Q: The target is the substrate of the Dot/Icm secretion system from Legionella israelensis, possibly one domain of it.
Target sequence: MRKYKDFAESKDSSERKNAVYLFLEQMEKRYNLYDQRREKLEEKEEAELSDKEKWQLEHSEDKKDCLAEMHNAVIEAFENKDMDFGIKKIKKIKQDNPDAFKSFNMFSKSHLQDFYAECKNILKTAKEIFKAAEEQSKQIFLPPLPEKLETSYHLDNDSEFGFSDSEDDNRSSFGM
Starting design, a 67-residue minibinder: HNFNIIPVTRLVRLLLPDPNLLEDPKEREKFISEIRQIAKDGGASFQEVADYVEELLGIFLEFMSLN

Folding the sequences together gives this model.
């Protein structure tokens, strides 16, 4: 699994631009692997299964469902621009399904735990980015103070508006 | 929508790097066919799925422009 930062800080500009989707694609691939693994294990008799394979068969459906729910929670957070709600939902998924986030033993890796950590990191980063953009927009579009209309050039610079008219129309690609 | 994984993410990912992808008739037909399949699997109309893809694309294009 590549971390979100590995995409977001990539030398490839396409990877940087698509970092969230490239990470979510890894979750989609893992979801399909849980299905494929379950199907293969179900073809075996119980006596043919190792202890690890028995454990995997027991937990694959819950792991798959938790992975889907976290993936969808990230998408829903972006859809609504509510990253705090998304983070709370992801935490609740783990809280409600603690066995799904366990590994087989202390020497085994929990992929679901790794995806959980990265989903929270994505949403925290996105929250900061959207907040910073909002603060910049407010700074750019604050009207001149009435007592501090220093010259007609400020009003001309506000006139219809590199920043003063078109941004407040809020029909931009930002969907604000 | 009652999708196990939100399947529209893949469609949005294809359009983000090349929004002109759908000018190719072959790519456009693949995209439409995928939306139709998602709508069928999810019990939704074609237009509901297409609108959702467009909404997500707009949000992620906004996010990318802020980075």
């Amino acid at each position: 699994m590549r971390k979100y930062k590995d995409f977001a800080e990539s030398k490839d500009s396409s990877e940087r631009k698509n970092a969230v989707y490239l990470f979510l694609e890894q979750m989609e691939k893992r979801y399909n692997l849980y299905d494929q693994r379950r199907e293969k294990l179900e073809e075996k008799e119980e006596a043919e299964l190792s202890d690890k394979e028995k454990w995997q068969l027991e937990h694959s459906e819950d792991k798959k469902d938790c992975l889907a729910e976290m993936h969808n929670a990230v998408i829903e957070a972006f859809e609504n621009k509510d990253m705090d709600f998304g983070i709370k939902k992801i935490k609740k998924i783990k809280q409600d399904n603690p066995d799904a986030f366990k590994s087989f033993n202390m020497f085994s890796k929990s992929h679901l735990q790794d995806f959980y950590a990265e989903c929270k990191n994505i949403l925290k980063t996105a929250k900061e980015i959207f907040k910073a953009a909002e603060e910049q927009s407010k700074q750019i579009f604050l009207p001149p103070l009435p007592e501090k209309l220093e010259t007609s050039y400020h009003l001309d610079n506000d006139s219809e508006f590199g920043f003063s008219d078109s941004e407040d129309d809020n029909r931009s690609s930002f969907g604000m | 929508h009652n999708f196990n994984i939100i399947p529209v993410t893949r469609l949005v990912r294809l359009l983000l790097p090349d929004p002109n992808l759908l000018e190719d008739p072959k790519e456009r037909e693949k995209f439409i066919s995928e939306i139709r399949q998602i709508a069928k699997d999810g019990g939704a109309s074609f237009q509901e799925v297409a609108d959702y893809v467009e909404e997500l694309l707009g949000i992620f294009l906004e996010f990318m422009s802020l980075n």
Every structure and every verdict here is computed; no affinity has been measured. Take V12W+I59R on the starting design, with V12 in the first helix and I59 in the third. Is binding better after the two mutations, or not?

A: Not better; it is predicted to be worse, so the starting design remains the running best. Both mutations replace a greasy residue, one with a large aromatic and the other with a positive charge. The model doesn't settle on a reliable placement for either residue, before or after, so the contacts can't say why the design falls or which mutation matters more.

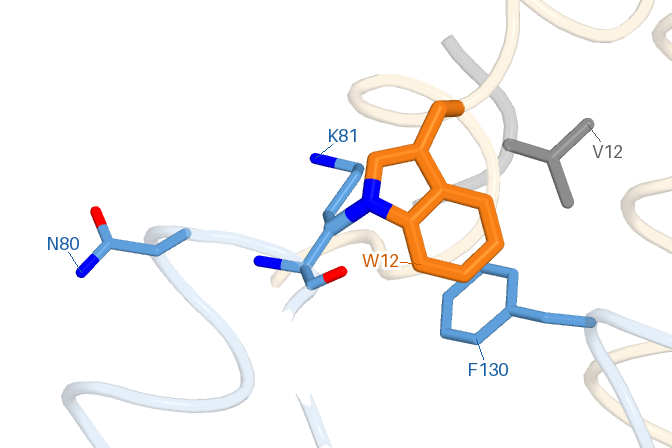
Close-up of V12W, with the old side chain in gray, the new one in orange and target residues N80, K81 and F130 in blue. Throughout, dashed lines are the polar contacts of just the one model drawn; a bond that most other predictions lack is treated as absent in the text.

Q: Next, R13K+L16F on the starting design, both in the first helix. Would this variant be a stronger or a weaker candidate for binding the target?

A: Weaker, by prediction, and the starting design stays in front. R13K keeps the positive charge on a different side chain, while L16F swaps a greasy chain for an aromatic ring. Neither position has a dependable placement against the target in either version, so the drop has no visible cause at the interface, and the two mutations can't be separated.

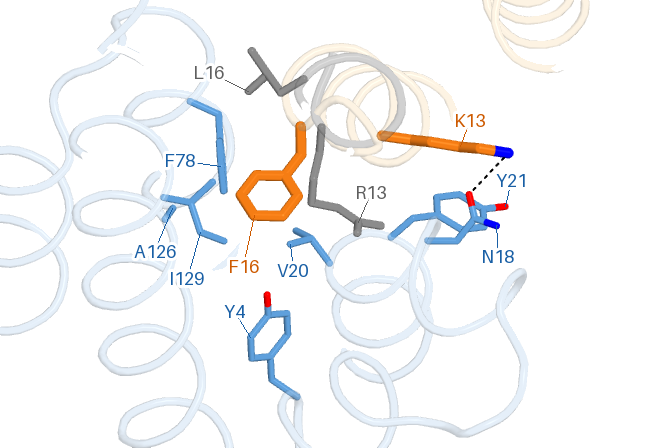
Close-up of R13K and L16F, with target residues Y4, N18, V20, Y21, F78, A126 and I129.

Q: I'm tempted to drop F3Y+I5L from the panel. F3 is in the loop at the start of the binder, and I5 begins the first helix. Would that mean missing a better binder?

A: No, drop it; predicted binding declines, and the starting design is kept. Both changes are mild: F3Y adds a hydroxyl to the ring, and I5L only reshapes a greasy side chain. Again the modelled position of these residues is too uncertain to read contacts from, so the loss is unexplained.

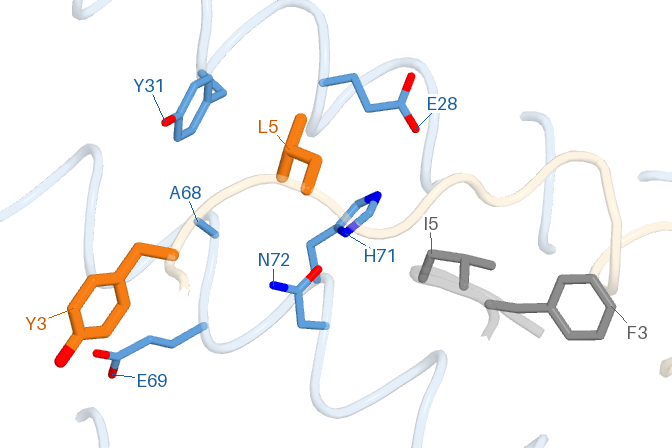
Close-up of F3Y and I5L, with target residues E28, Y31, A68, E69, H71 and N72.

Q: Kindly let me know what you would expect I5Y, on its own in the starting design, to do to the strength of binding, if anything.

A: Probably weaken it, according to the prediction, so the starting design is still the one to build on. Tyrosine is larger than isoleucine and carries a polar hydroxyl. This time a single mutation accounts for the result, but with no trustworthy pose on either side of the change, the contacts don't show how it does harm.

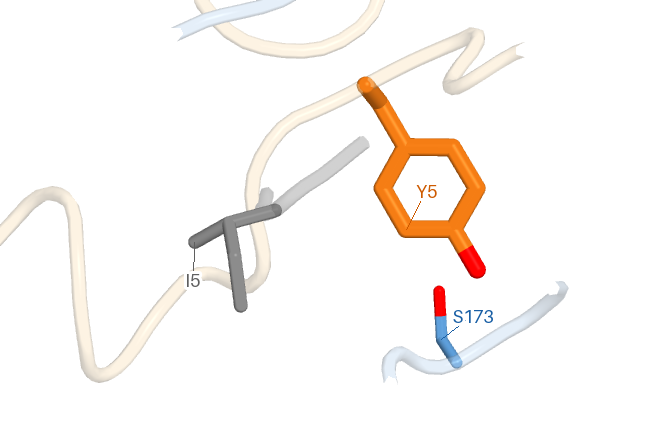
Close-up of I5Y, with target residue S173.

Q: I'm deciding whether to order the P17K variant of the starting design. P17 is in the first helix. Does it bind the target better or worse than the running best?

A: Better, and by a large margin in the predictions; P17K is carried forward as the new running best. P17 had no reliable placement against the target, whereas the new K17 lies against the target's Y21. A likely reason is that lysine's long, flexible chain can reach along the tyrosine ring, though one contact may not account for so large a gain.

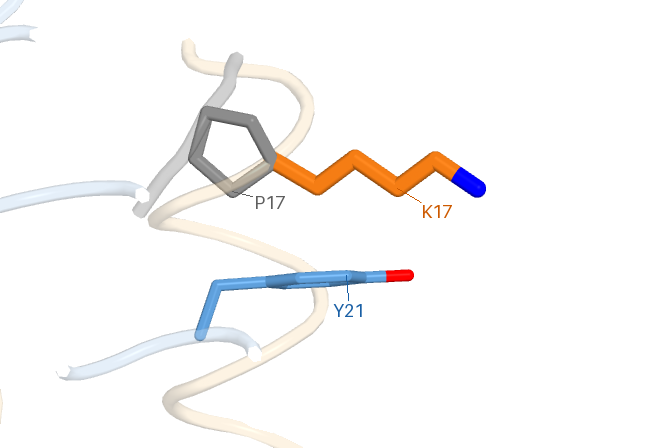
Close-up of P17K, with target residue Y21.

Q: On that running best, consider Y52F+I59L, both in the third helix. Is the pair harmful or helpful to the complex with the target?

A: Harmful, in the model's view, so the P17K design stays. Y52 hydrogen-bonds to the target's E79; F52 has no hydroxyl to do so and only grazes I75 and E79. I59 rests on the target's F78 and E79, but L59 keeps only E79. The binder also shifts, and L56 loses its contact with E79. The missing hydroxyl probably contributes, but the two mutations were not tested apart.

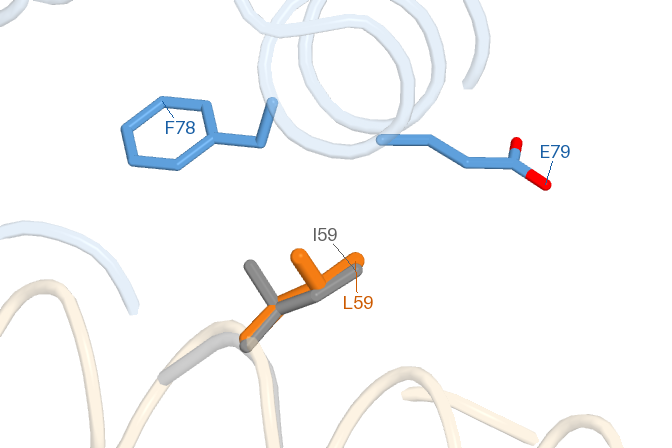
Close-up of I59L, with target residues F78 and E79.

Q: Now P19I+I59R on the P17K design, with P19 in the loop after the first helix. Is binding better after these mutations, or not?

A: Not. It's predicted to be far worse, and the running best is unchanged. P19 has no lasting contact with the target, but I59 packs against the target's F78 and E79. With R59, that placement is no longer reliable. Arginine's charge probably suits the greasy F78 poorly, even with the acidic E79 beside it. P19I may share the blame, since the mutations came together.

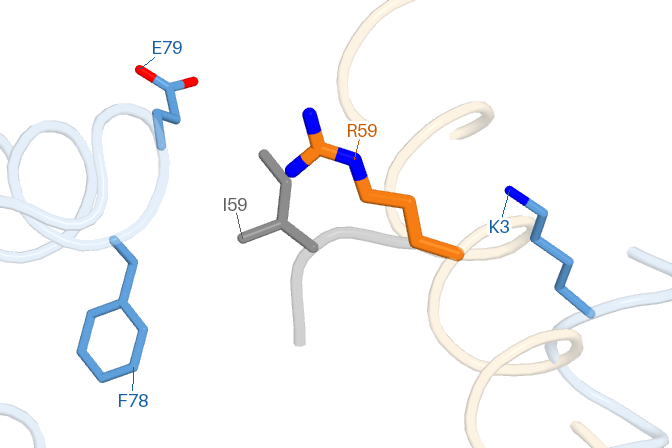
Close-up of I59R, with target residues K3, F78 and E79.

Q: Would the N20D+K30E variant of the P17K design be a stronger or a weaker candidate for binding the target? N20 is in a loop, K30 in the second helix.

A: Stronger, it is predicted, and both mutations are carried forward. Neither position holds a steady target contact before or after, although both changes make the binder more negative. The visible difference lies elsewhere: the pose shifts, and the backbone of M64 gains a hydrogen bond to the target's K17. How the mutations lead to that is not clear from the contacts.

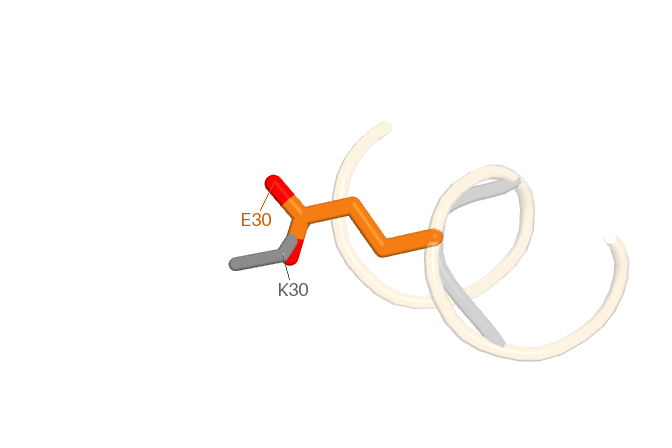
Close-up of K30E, with no target residue close enough to be drawn.

Q: I'm tempted to drop R10V, a first-helix mutation on the new running best, from the panel. Would that mean missing a better binder?

A: No, drop it; predicted binding falls sharply, and R10 is retained. R10 packs on the target's E28 and forms a salt bridge with it. V10 still touches E28 but, being uncharged, cannot make the salt bridge, which probably explains part of the loss. The pose also shifts: F60 comes away from L24, while F63's packing and M64's backbone hydrogen bond, both to the target's K17, disappear.

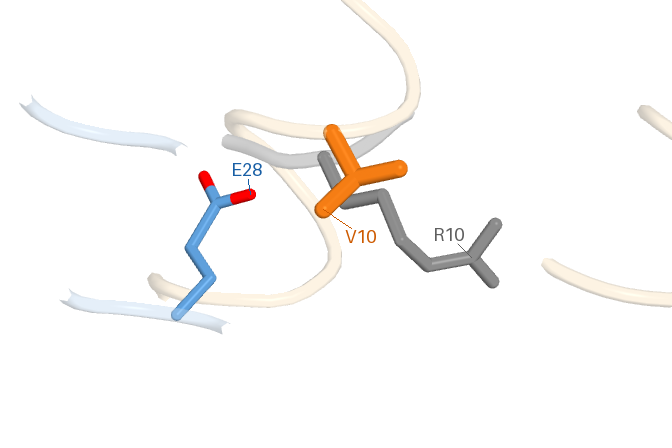
Close-up of R10V, with target residue E28.

Q: Kindly let me know what you would expect A44S+F46Y on the running best to do to the strength of binding, if anything. A44 is in a loop and F46 starts the third helix.

A: Probably weaken it, and severely, so the running best stands. Each mutation adds a hydroxyl, yet neither residue has a steady contact with the target in either version. What changes is the whole modelled pose, which comes out different. The interface contacts don't reveal why, or which mutation is responsible.

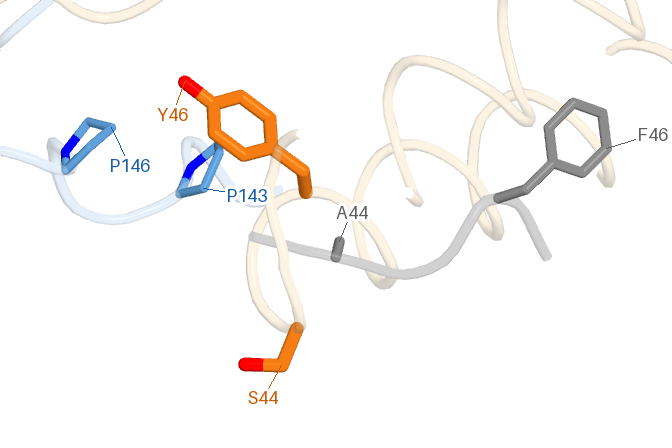
Close-up of A44S and F46Y, with target residues P143 and P146.

Q: I'm deciding whether to order the L61K+M64F variant of the running best, both mutations being in the third helix. Does it bind the target better or worse?

A: Better, the prediction says, and this becomes the running best. L61 packs on the target's Y153, a contact K61 gives up. M64 packs on the target's K17; F64 keeps that, along with the backbone hydrogen bond there, and adds Y21, L149 and Y153. The broad aromatic ring probably suits this largely greasy patch. The pose shifts too, and R13's backbone gains a hydrogen bond to Y21. The pair was scored together, so F64's share of the gain is unproven.

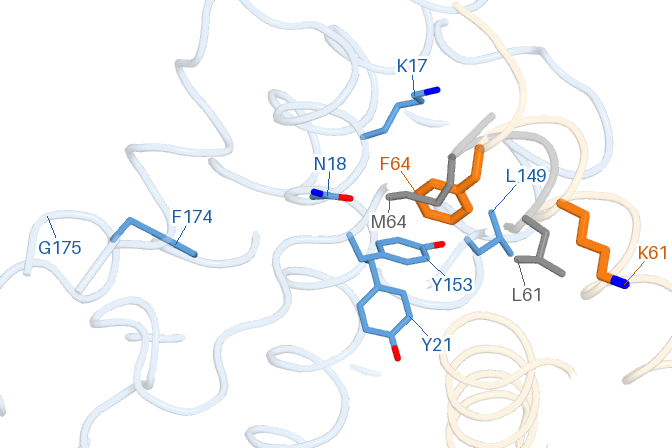
Close-up of L61K and M64F, with target residues K17, N18, Y21, L149, Y153, F174 and G175.

Q: With F64 now in place, is F60Y+F64I harmful or helpful to the complex with the target?

A: Harmful, as modelled, so both phenylalanines stay. F60 packs on the target's L24, I75 and F78, but Y60 holds only L24. I64 keeps the backbone hydrogen bond to the target's K17, yet its side chain touches only L149, probably because it is smaller than phenylalanine. Elsewhere I5 loses H71 and R13 loses L24, while the binder's K17 gains T151. The two mutations' effects can't be divided.

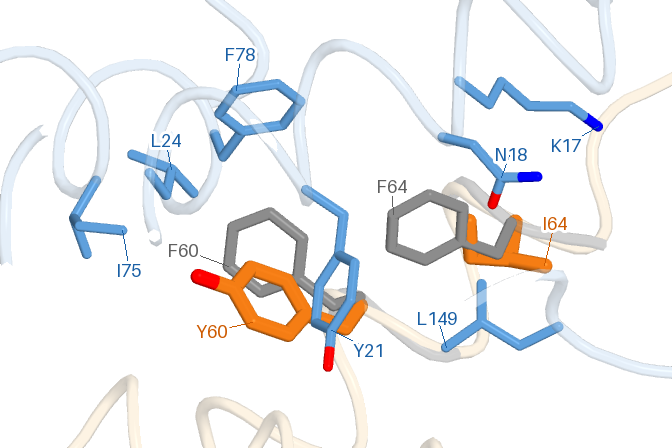
Close-up of F60Y and F64I, with target residues K17, N18, Y21, L24, I75, F78 and L149.

Q: Is binding better after R10K+F64R on the running best, or not?

A: Not better; it is predicted to be about the same, and the running best is kept. K10 preserves both the packing and the salt bridge with the target's E28, as its matching charge allows. R64 loses all of F64's side-chain packing but keeps the backbone hydrogen bond to the target's K17. Meanwhile F60 gains packing and a backbone hydrogen bond at Y21, as R13's backbone loses its own bond there. These gains may offset the losses.

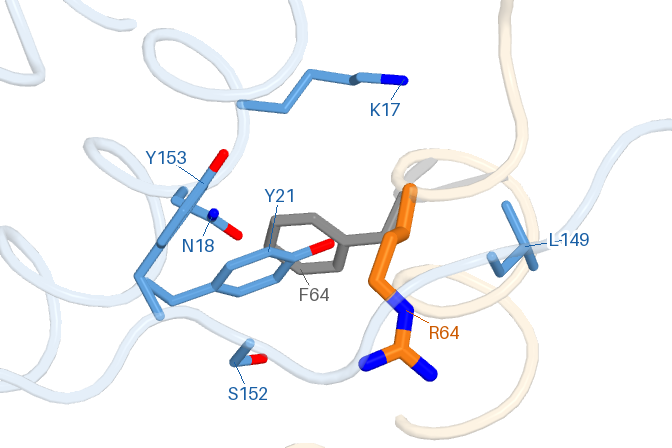
Close-up of F64R, with target residues K17, N18, Y21, L149, S152 and Y153.

Q: Would the R13H variant of the running best be a stronger or a weaker candidate for binding the target?

A: Much weaker, it is predicted, so R13 stays. R13 packs on the target's Y21, L24 and E25, forms a salt bridge with E28, and hydrogen-bonds to Y21 through its backbone. H13 packs only on Y21 and L22. Histidine is shorter and usually uncharged, a probable reason the salt bridge goes. The pose shifts as well: T9 and V12 gain Y21 and F60 gains V20, but I5 loses H71, F60 loses L24 and F63 loses the target's K17.

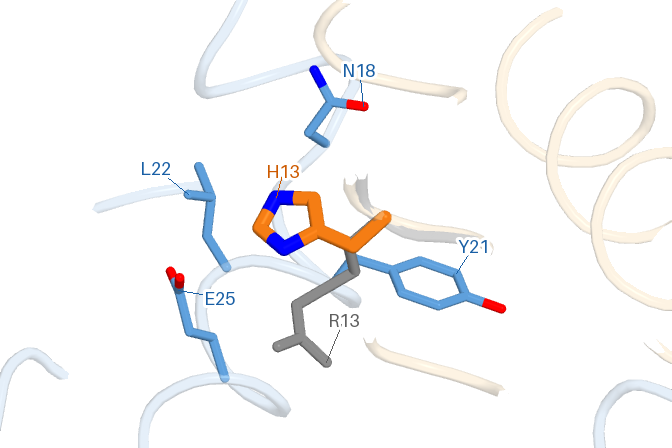
Close-up of R13H, with target residues N18, Y21, L22 and E25.

Q: I'm tempted to drop R13Q+L56A, on the running best, from the panel. L56 is in the third helix. Would that mean missing a better binder?

A: No, drop it; binding is predicted to be far worse, and the running best holds. R13 has the contacts just described, and L56 packs on the target's I75 and E79. Neither Q13 nor A56 has a dependable placement. Glutamine lacks arginine's charge and alanine is much smaller than leucine, so both changes plausibly hurt, but their shares are unknown.

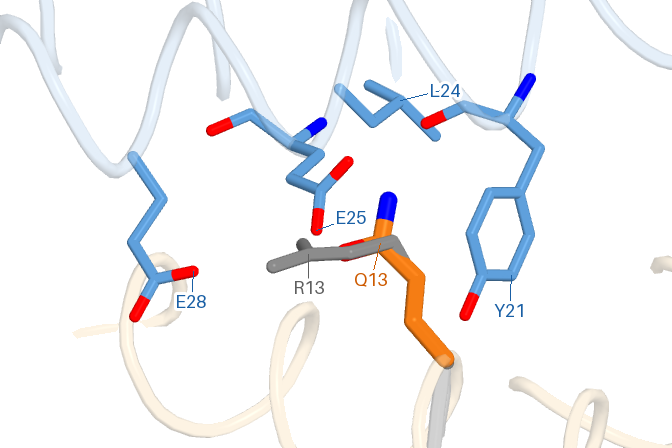
Close-up of R13Q, with target residues Y21, L24, E25 and E28.

Q: Which design leads overall, then?

A: The one carrying P17K, N20D, K30E, L61K and M64F, predicted to be far better than the start, with a confidently modelled interface.
Best design: HNFNIIPVTRLVRLLLKDPDLLEDPKEREEFISEIRQIAKDGGASFQEVADYVEELLGIFKEFFSLN

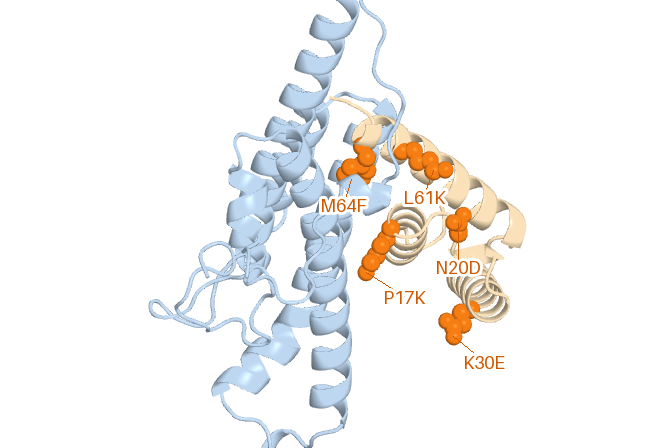
The whole complex, with the target in pale blue, the binder in pale orange and the side chains that differ from the start as orange spheres.

Q: What does this target want from a binder?

A: The predictions favor two helices, the first and third, sharing the work. In the first, positions 10 and 13 face acidic E28 and favor positive charge. Lysine at 10 keeps the salt bridge; valine loses it. At 13, keep arginine: histidine alone is costly, and lysine and glutamine also fared worse, though each alongside another mutation. I5 and I6 pack near H71, and tyrosine at 5 is disfavored. Lysine at 17 is strongly favored over proline.

In the third helix, Y52 offers a hydrogen bond to E79, while L56, I59, F60 and F63 supply greasy contacts around I75, F78 and F130. Avoid arginine at 59 and, more tentatively, trimming 56 or adding a hydroxyl at 60. An aromatic at 64 fits beside Y21, L149 and Y153, but arginine there, paired with R10K, scored about equally, so that preference is soft. Finally, positions without target contacts still matter: A44S+F46Y is predicted to be very damaging, and N20D+K30E helpful, for reasons the contacts leave open.